The binder covers a surface of the ribonuclease P protein component from Candidatus Woesebacteria that takes in the N-terminal loop, the helix after it, part of the sheet and a second, basic helix. Lysines and arginines there surround a hydrophobic patch.

Target sequence: MLSKENRLSAKDNFDRIKKEGKTFQAESFSAVLYKREDDQPIRIGIIISNKISKSAVARNRIKRILKEILLPNIALLKKGYSLIFLVKRKVILKTKEDLRLDMTILLEKMELKNEKNN

Starting minibinder, 84 residues: MTFEEFYESVLKELGISEDDEDADDLLLSIIYNYPDAKEELGEENGDYVFTLIEDDKTLRISREDGTLVVKENNEEYDSVTLKN

The two are predicted to dock like this:
Amino acid sequence: MLSKENRLSAKDNFDRIKKEGKTFQAESFSAVLYKREDDQPIRIGIIISNKISKSAVARNRIKRILKEILLPNIALLKKGYSLIFLVKRKVILKTKEDLRLDMTILLEKMELKNEKNN
Amino acid sequence: MTFEEFYESVLKELGISEDDEDADDLLLSIIYNYPDAKEELGEENGDYVFTLIEDDKTLRISREDGTLVVKENNEEYDSVTLKN
């Protein structure tokens, strides 16, 4: 489960994130990354269309898996960003480890991990 | 009404906690999938109901017995149990 400070909410300008953010691609999902003008913790949203699966149970399982993959990484991510994950149709064919690999690829492409914590 | 005003209005009028992750996820998904919807706030039996209209799609958002329920064209789209 993501804490409130790490979730997108009404305080976020969602339309600006979609319009001005940069999109990065992986096989199972894409990400829209937006640089905010503050240095507060990263805020994350996960979006799954019912066009991917009409089963709410299946969609909720996918969200849970992605949150479980994200949770141990959140403290290591750069501050001052808002991030939207957009799940693709291929997700229904993927294992949890496939999703973990795709997440690693996206985090590297976005350069979101703090490198100087050494 | 702006996107932020819609989100805040739903939480306020339906009595949903800002700490409810499942409700946040559901509302975020609605916002993404219906970005140009026009909203109407109504009331049924003393409870508020939000109606979103985009093209030929109508969503109805309401609180039913501690559950946030979303219906699309009179069919259940999704629902989540609220923490409060």

All structures and binding effects below are computed, and none has been measured. Replacements are always in the binder, and each design is compared with the parent, the best design up to that point.

## Design 1: F3V+Y7E+D19E

In the binder's first helix, F3 rests on target F14 and Y7 on target A10, while loop residue D19 pairs with target K4. If these replacements are made, binding is likely to be poorer. No reliable complex emerges. Losing aromatic packing may contribute, but the replacements cannot be separated.

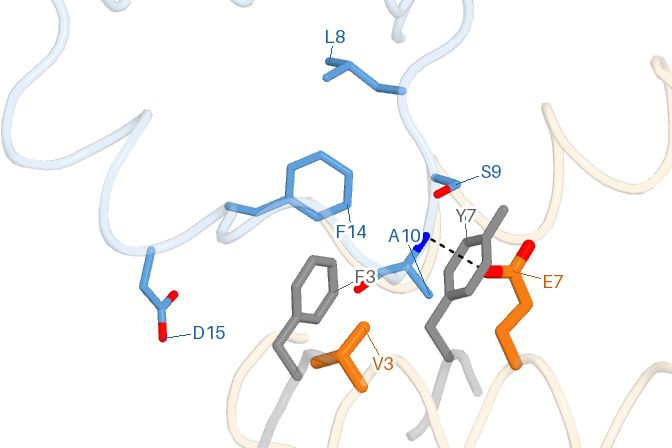
F3V and Y7E near target A10 and F14, with old side chains gray, new ones orange and target residues blue. Dashes in these pictures mark polar contacts in a single prediction; the text follows the consensus of the predictions, so the two can differ.

## Design 2: E4I+L28V+E76D

E4 touches target A10, L28 in helix 2 lies against target L8, F14, G45 and I47, and E76 in strand 5 has no steady partner. Predicted binding improves greatly, making this the parent.

I4 keeps A10, V28 sits on target L8, S9 and F14, and D76 grazes target K54. Binder L27 reaches A10 as F3 and Y7 let go. A smaller residue 28 may seat helix 2 better, though its effect is not isolated.

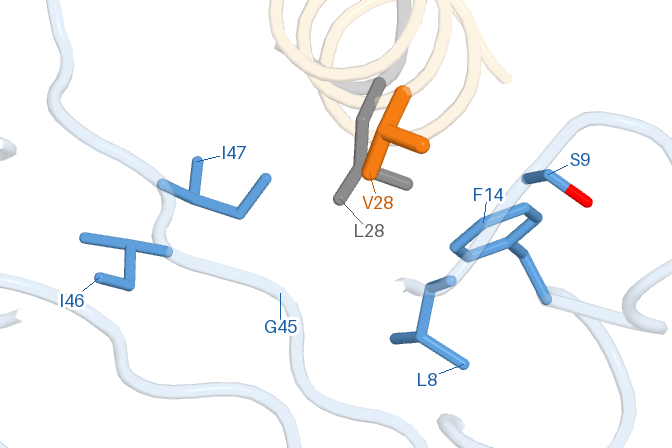
L28V among target L8, S9, F14 and I47.

## Design 3: D24N

D24, in helix 2, forms a salt bridge with target R7. If we introduce D24N, we can expect much looser binding. N24 finds no steady partner, and binder D19, L27 and V28 also lose contacts. Asparagine is almost the same size, so the missing charge is the likely cause.

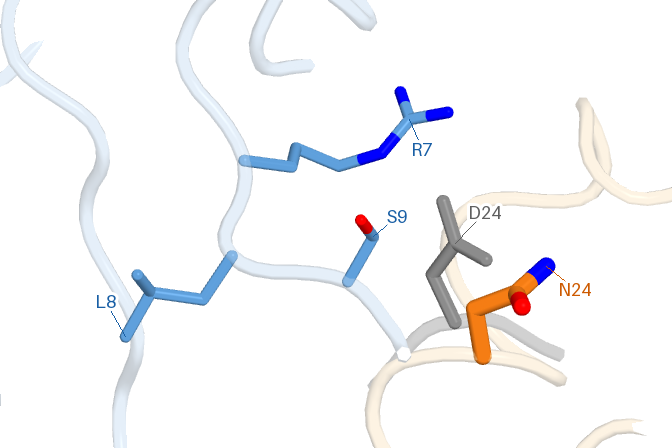
D24N beside target R7, L8 and S9.

## Design 4: D19Y

D19 packs and forms a salt bridge with target K4, and makes a backbone hydrogen bond to target R7. When you put in D19Y, predicted affinity falls. Only the backbone bond survives, suggesting that tyrosine is a poor substitute for an acid beside this lysine.

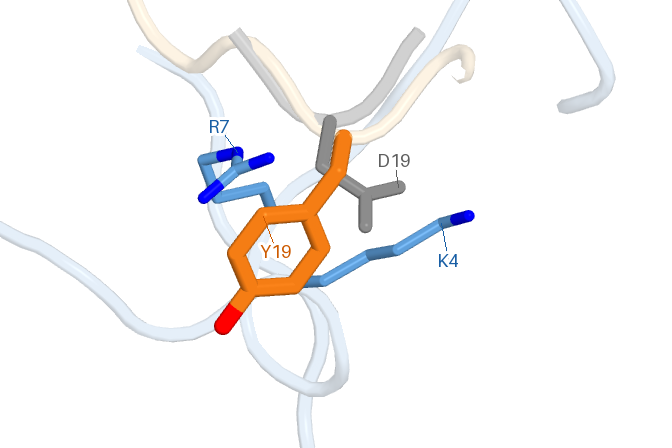
D19Y with target K4 and R7.

## Design 5: Y32L

Y32, in helix 2, lies on target K18, I47, I84 and L86. With Y32L, the modelled association is on par with the parent, which stays. Leucine trades L86 for target F14, so an aliphatic side chain apparently serves this patch too.

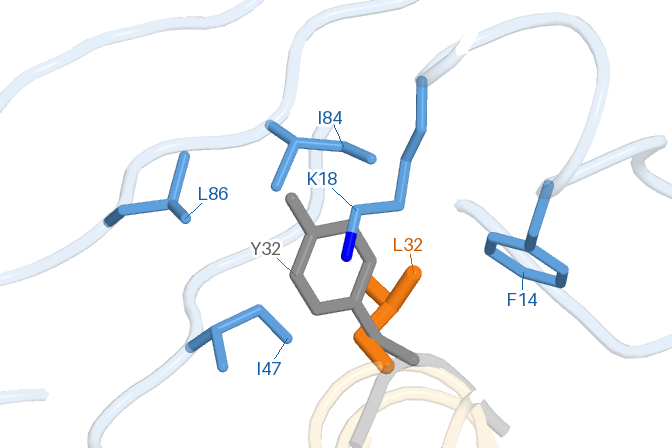
Y32L against target F14, K18, I47, I84 and L86.

## Design 6: E21D+D24E

E21, in helix 2, hydrogen-bonds to the backbone of target M1 and L2, packs against target R7 and pairs with target K67. D24 also engages R7. This pair of replacements is predicted to leave a far poorer binder, with no dependable pose. Both charges remain, so side-chain reach probably matters at one or both positions.

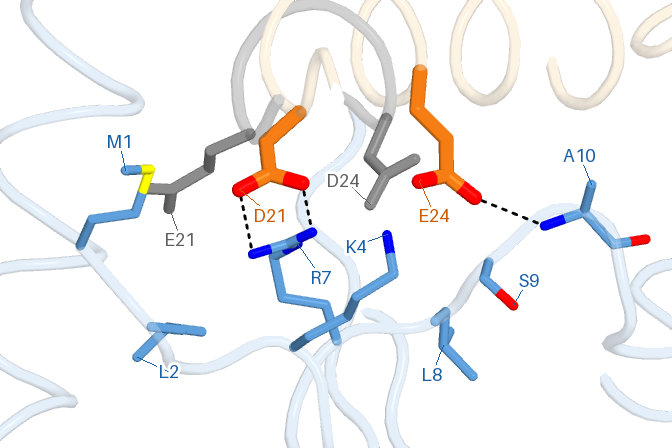
E21D and D24E near target M1, L2 and R7.

## Design 7: E21Y+V28K+Y32M

E21 holds the target's N-terminus and K67, V28 covers target L8, S9 and F14, and Y32 lies on the hydrophobic patch. With all three replaced, binding is likely to be far poorer. The model cannot place the binder with confidence. Removing an acid and putting lysine against hydrophobic residues are both plausible causes.

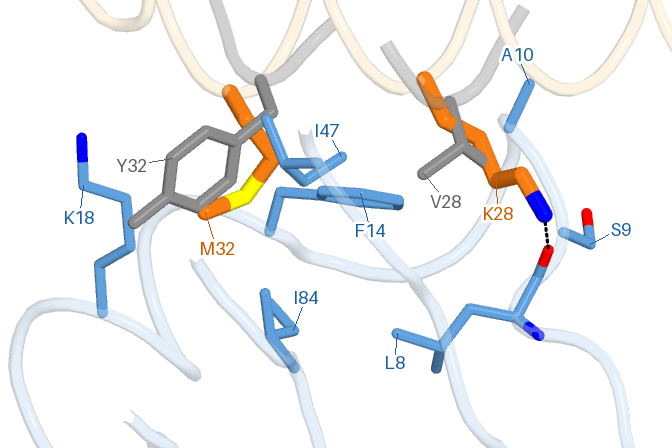
Y32M and V28K near target L8, F14, K18 and I47.

## Design 8: S29Q

S29, in helix 2, only brushes target I47. Computed binding improves after S29Q, which joins the parent. Glutamine hydrogen-bonds to the backbone of target I48, presumably because it spans a gap that serine cannot. Binder I31 also gains contact with target A10.

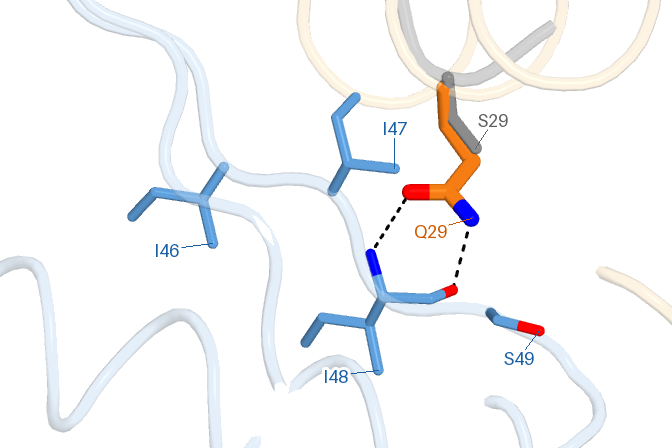
S29Q alongside target I47 and I48.

## Design 9: E18Y+D78I

Loop residue E18 makes a backbone hydrogen bond to target K4, and D78 in strand 5 rests on target A56. If we introduce both replacements, we can expect steady binding, so the parent stays. Y18 keeps the bond and packs on K4, while I78 hardly reaches A56. Gains may offset losses, which include binder D19's salt bridge.

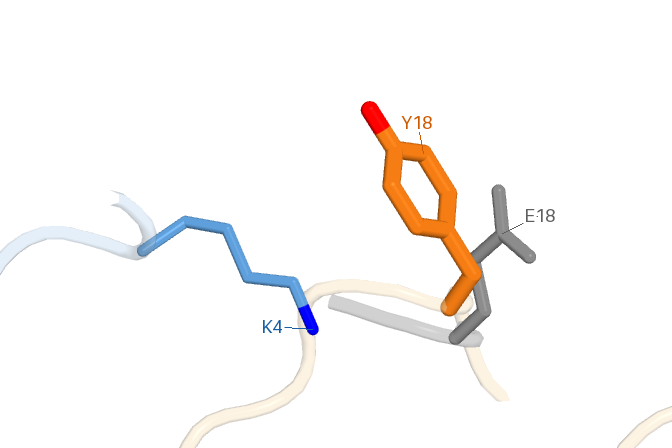
E18Y next to target K4.

## Design 10: E18D+L27W+N33Q

E18 has its backbone bond to target K4, while in helix 2 L27 touches target A10 and N33 skims target I47. When you put these replacements in, predicted affinity holds, and none is kept. W27 spreads over target S9 and A10, Q33 packs on I47, and D18 scarcely meets K4. D19's salt bridge goes again, so it seems less than essential.

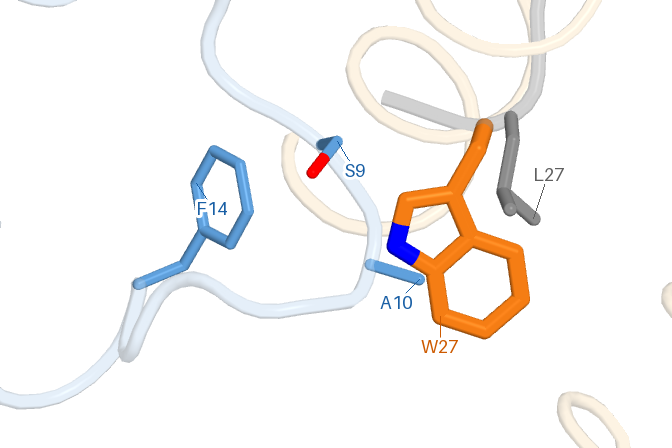
L27W by target S9, A10 and F14.

## Design 11: Y32W+L82K

Y32 packs on target K18, I47, I84 and L86, with a backbone hydrogen bond to K18. Loop residue L82 has no lasting target contact. For the binder carrying both replacements, the modelled association is favored over the parent, and both are carried forward.

W32 keeps tyrosine's contacts and adds target I17 and V32, whereas K82 stays off the target. The larger ring probably fills the patch better, although it is not tested alone.

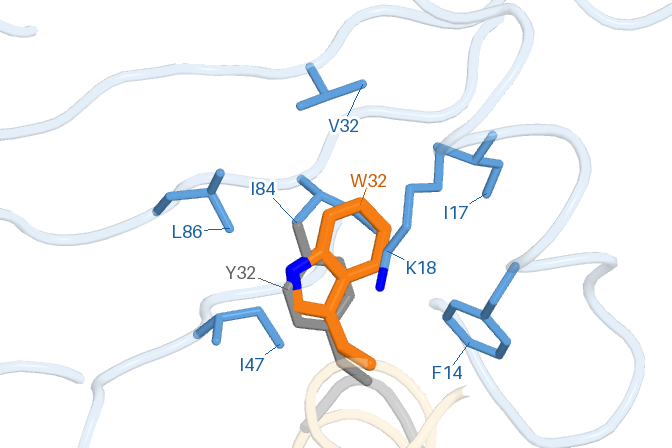
Y32W among target I17, K18, V32, I47, I84 and L86.

## Design 12: D20E

Loop residue D20 makes only glancing contact with target R7. D20E is predicted to leave binding essentially unchanged and is not kept. E20 is just as peripheral, so the extra length seems to offer nothing.

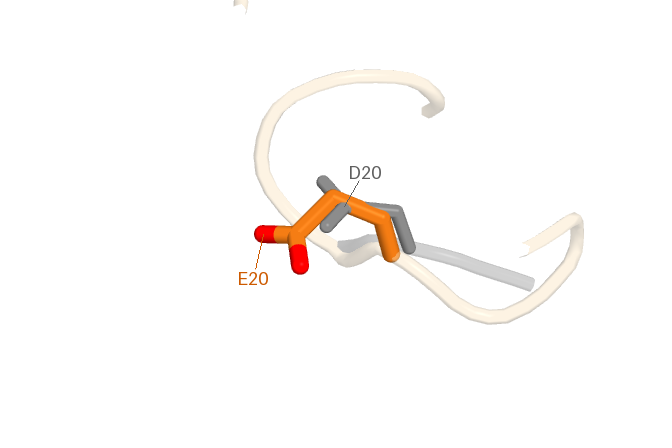
D20E, with no target residue close enough to draw.

## Design 13: E21R

E21 packs on target M1 and R7, hydrogen-bonds to the target's L2 backbone and pairs with its K67. If E21R is made, binding is likely to be poorer. Arginine keeps the packing but loses both polar interactions, and its positive charge near target R64 and K67 probably repels.

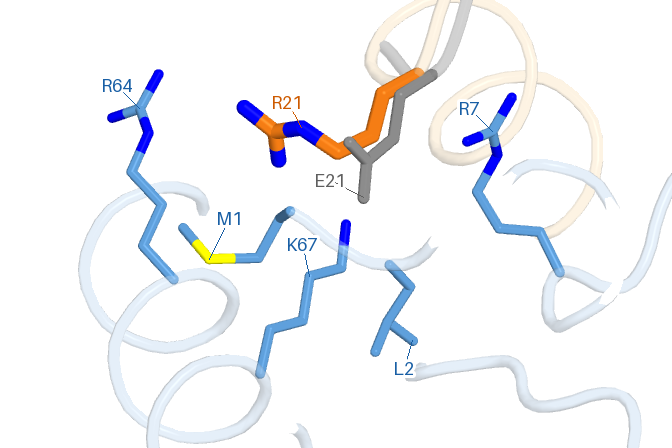
E21R near target M1, L2, R7, R64 and K67.

## Design 14: V28A+Q29E

V28 touches target L8 and F14, and Q29 bonds to the target's I48 backbone. Predicted binding remains comparable, and the parent stands. A28 loses L8, while E29 keeps the bond, packs on target I47 and pairs with target K63. The effects may cancel, or both may be small.

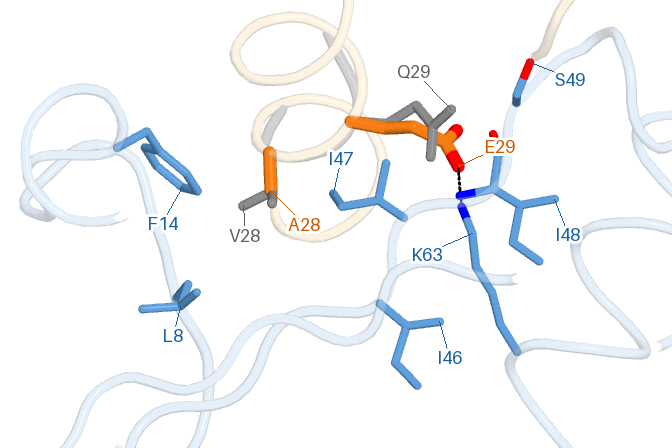
Q29E and V28A with target L8, F14, I48 and K63.

## Design 15: E21L+D25H+Y77Q

E21 and its helix neighbor D25 both pair with target K67. Y77, in strand 5, packs on target N50 and makes a backbone hydrogen bond to target R59. If we introduce all three replacements, we can expect much looser binding. No convincing pose is found. Stripping K67 of both acids is a likely reason, though Y77Q may contribute.

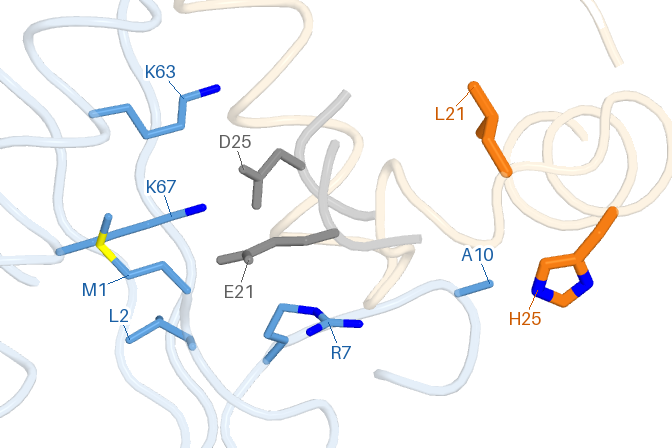
E21L and D25H laid onto the parent's pose, near target R7, K63 and K67.

## Design 16: D25A

D25 lies against target K63 as well as pairing with K67. When you put in D25A, predicted affinity falls. Alanine just grazes K63 and cannot form the salt bridge, suggesting that binder E21 alone does not satisfy this basic helix.

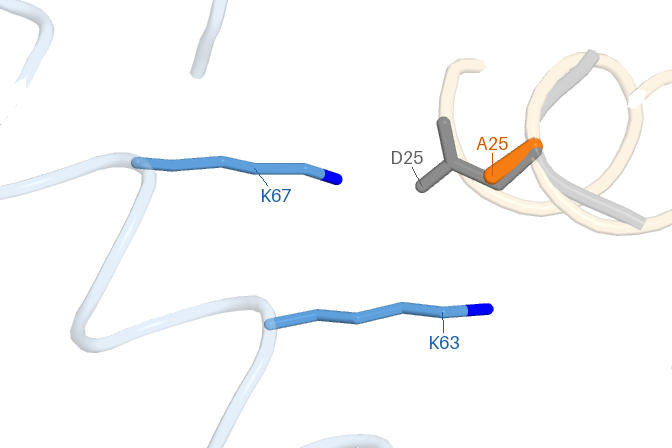
D25A facing target K63 and K67.

## Design 17: D20E+E21Q

D20 skims target R7, and E21 links the target's N-terminus with K67. With both replaced, the modelled association is disfavored relative to the parent. E20 stays peripheral, and Q21 keeps the packing and the bond to target L2 but loses the salt bridge. Since D20E alone makes little difference, the lost charge at 21 is the probable cause.

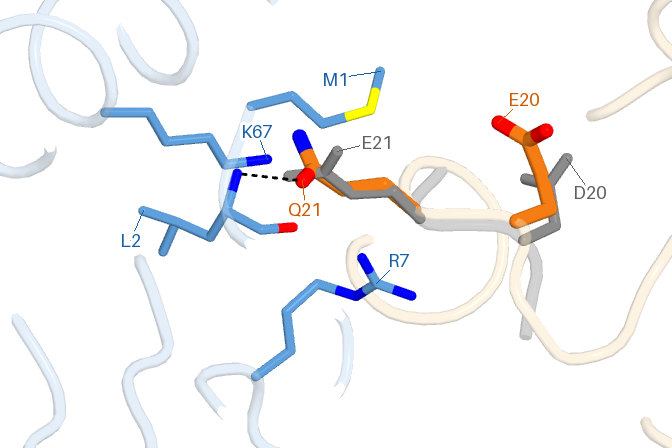
E21Q and D20E with target M1, L2, R7 and K67.

## Design 18: D24E+E72D

D24 pairs with target R7, and E72 in strand 4 hydrogen-bonds to target N50. These replacements are predicted to leave a poorer binder. E24 keeps its salt bridge and adds target S9, but D72 hardly reaches N50 and binder V28 leaves target L8. Either the lost hydrogen bond or the shifted packing could be responsible.

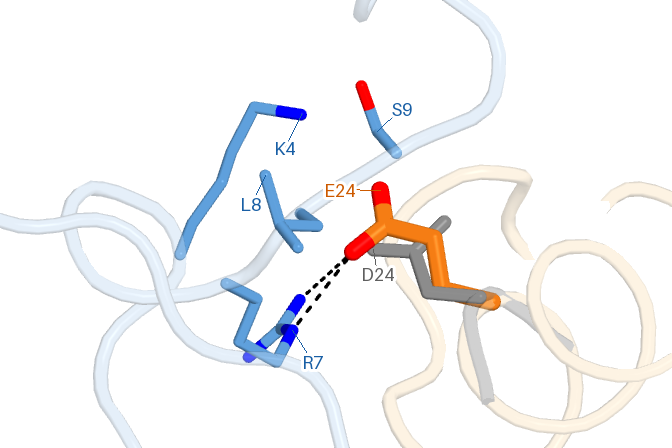
D24E near target K4, R7, L8 and S9.

## Design 19: I31V

I31, in helix 2, rests on target F14. If I31V is made, binding is likely to be comparable, so the parent stays. Valine still reaches F14, suggesting that the extra carbon matters little.

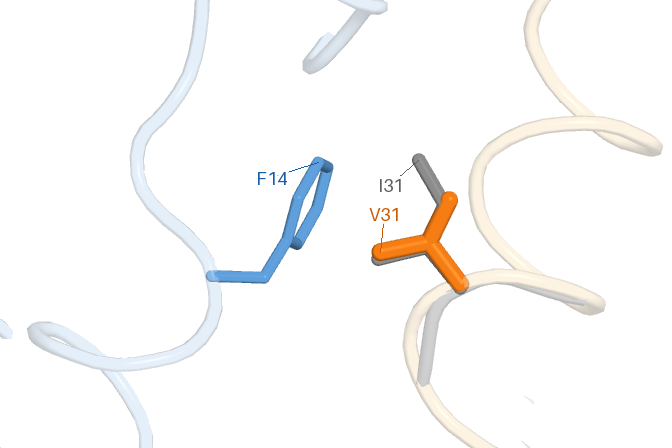
I31V against target F14.

## What the target wants

The best design overall is design 11, carrying E4I+L28V+S29Q+Y32W+E76D+L82K. It has a confidently modelled interface and is predicted to bind far better than the starting binder.

Final sequence: MTFIEFYESVLKELGISEDDEDADDLLVQIIWNYPDAKEELGEENGDYVFTLIEDDKTLRISREDGTLVVKENNEDYDSVTKKN

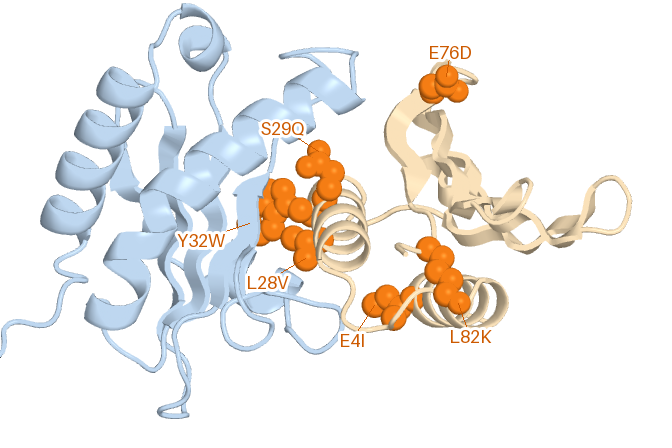
The final complex, with the target pale blue, the binder pale orange and side chains that differ from the start as orange spheres.

The predictions favor an interface carried by helix 2, with acids at one end: E21 between the target's N-terminus and K67, D24 on target R7, and D25 by target K63 and K67.

Further along, they favor a small hydrophobic residue at 28 and an aliphatic one at 31 against target F14. Position 29 suits glutamine, or perhaps glutamate, which both reach the target's I48 backbone. Position 32 suits a large hydrophobic side chain over target I47, I84 and L86, with tryptophan in the best design.

Around the edge, D19 meets target K4, E72 and Y77 meet target N50, and E75 pairs with target K54, while positions 18, 20, 27 and 33 appear tolerant. The predictions argue against neutralizing 21, 24 or 25, reversing the charge at 21, or putting tyrosine at 19. Changing the lengths of the acids at 21 and 24 together is also disfavored, even though their charge is preserved.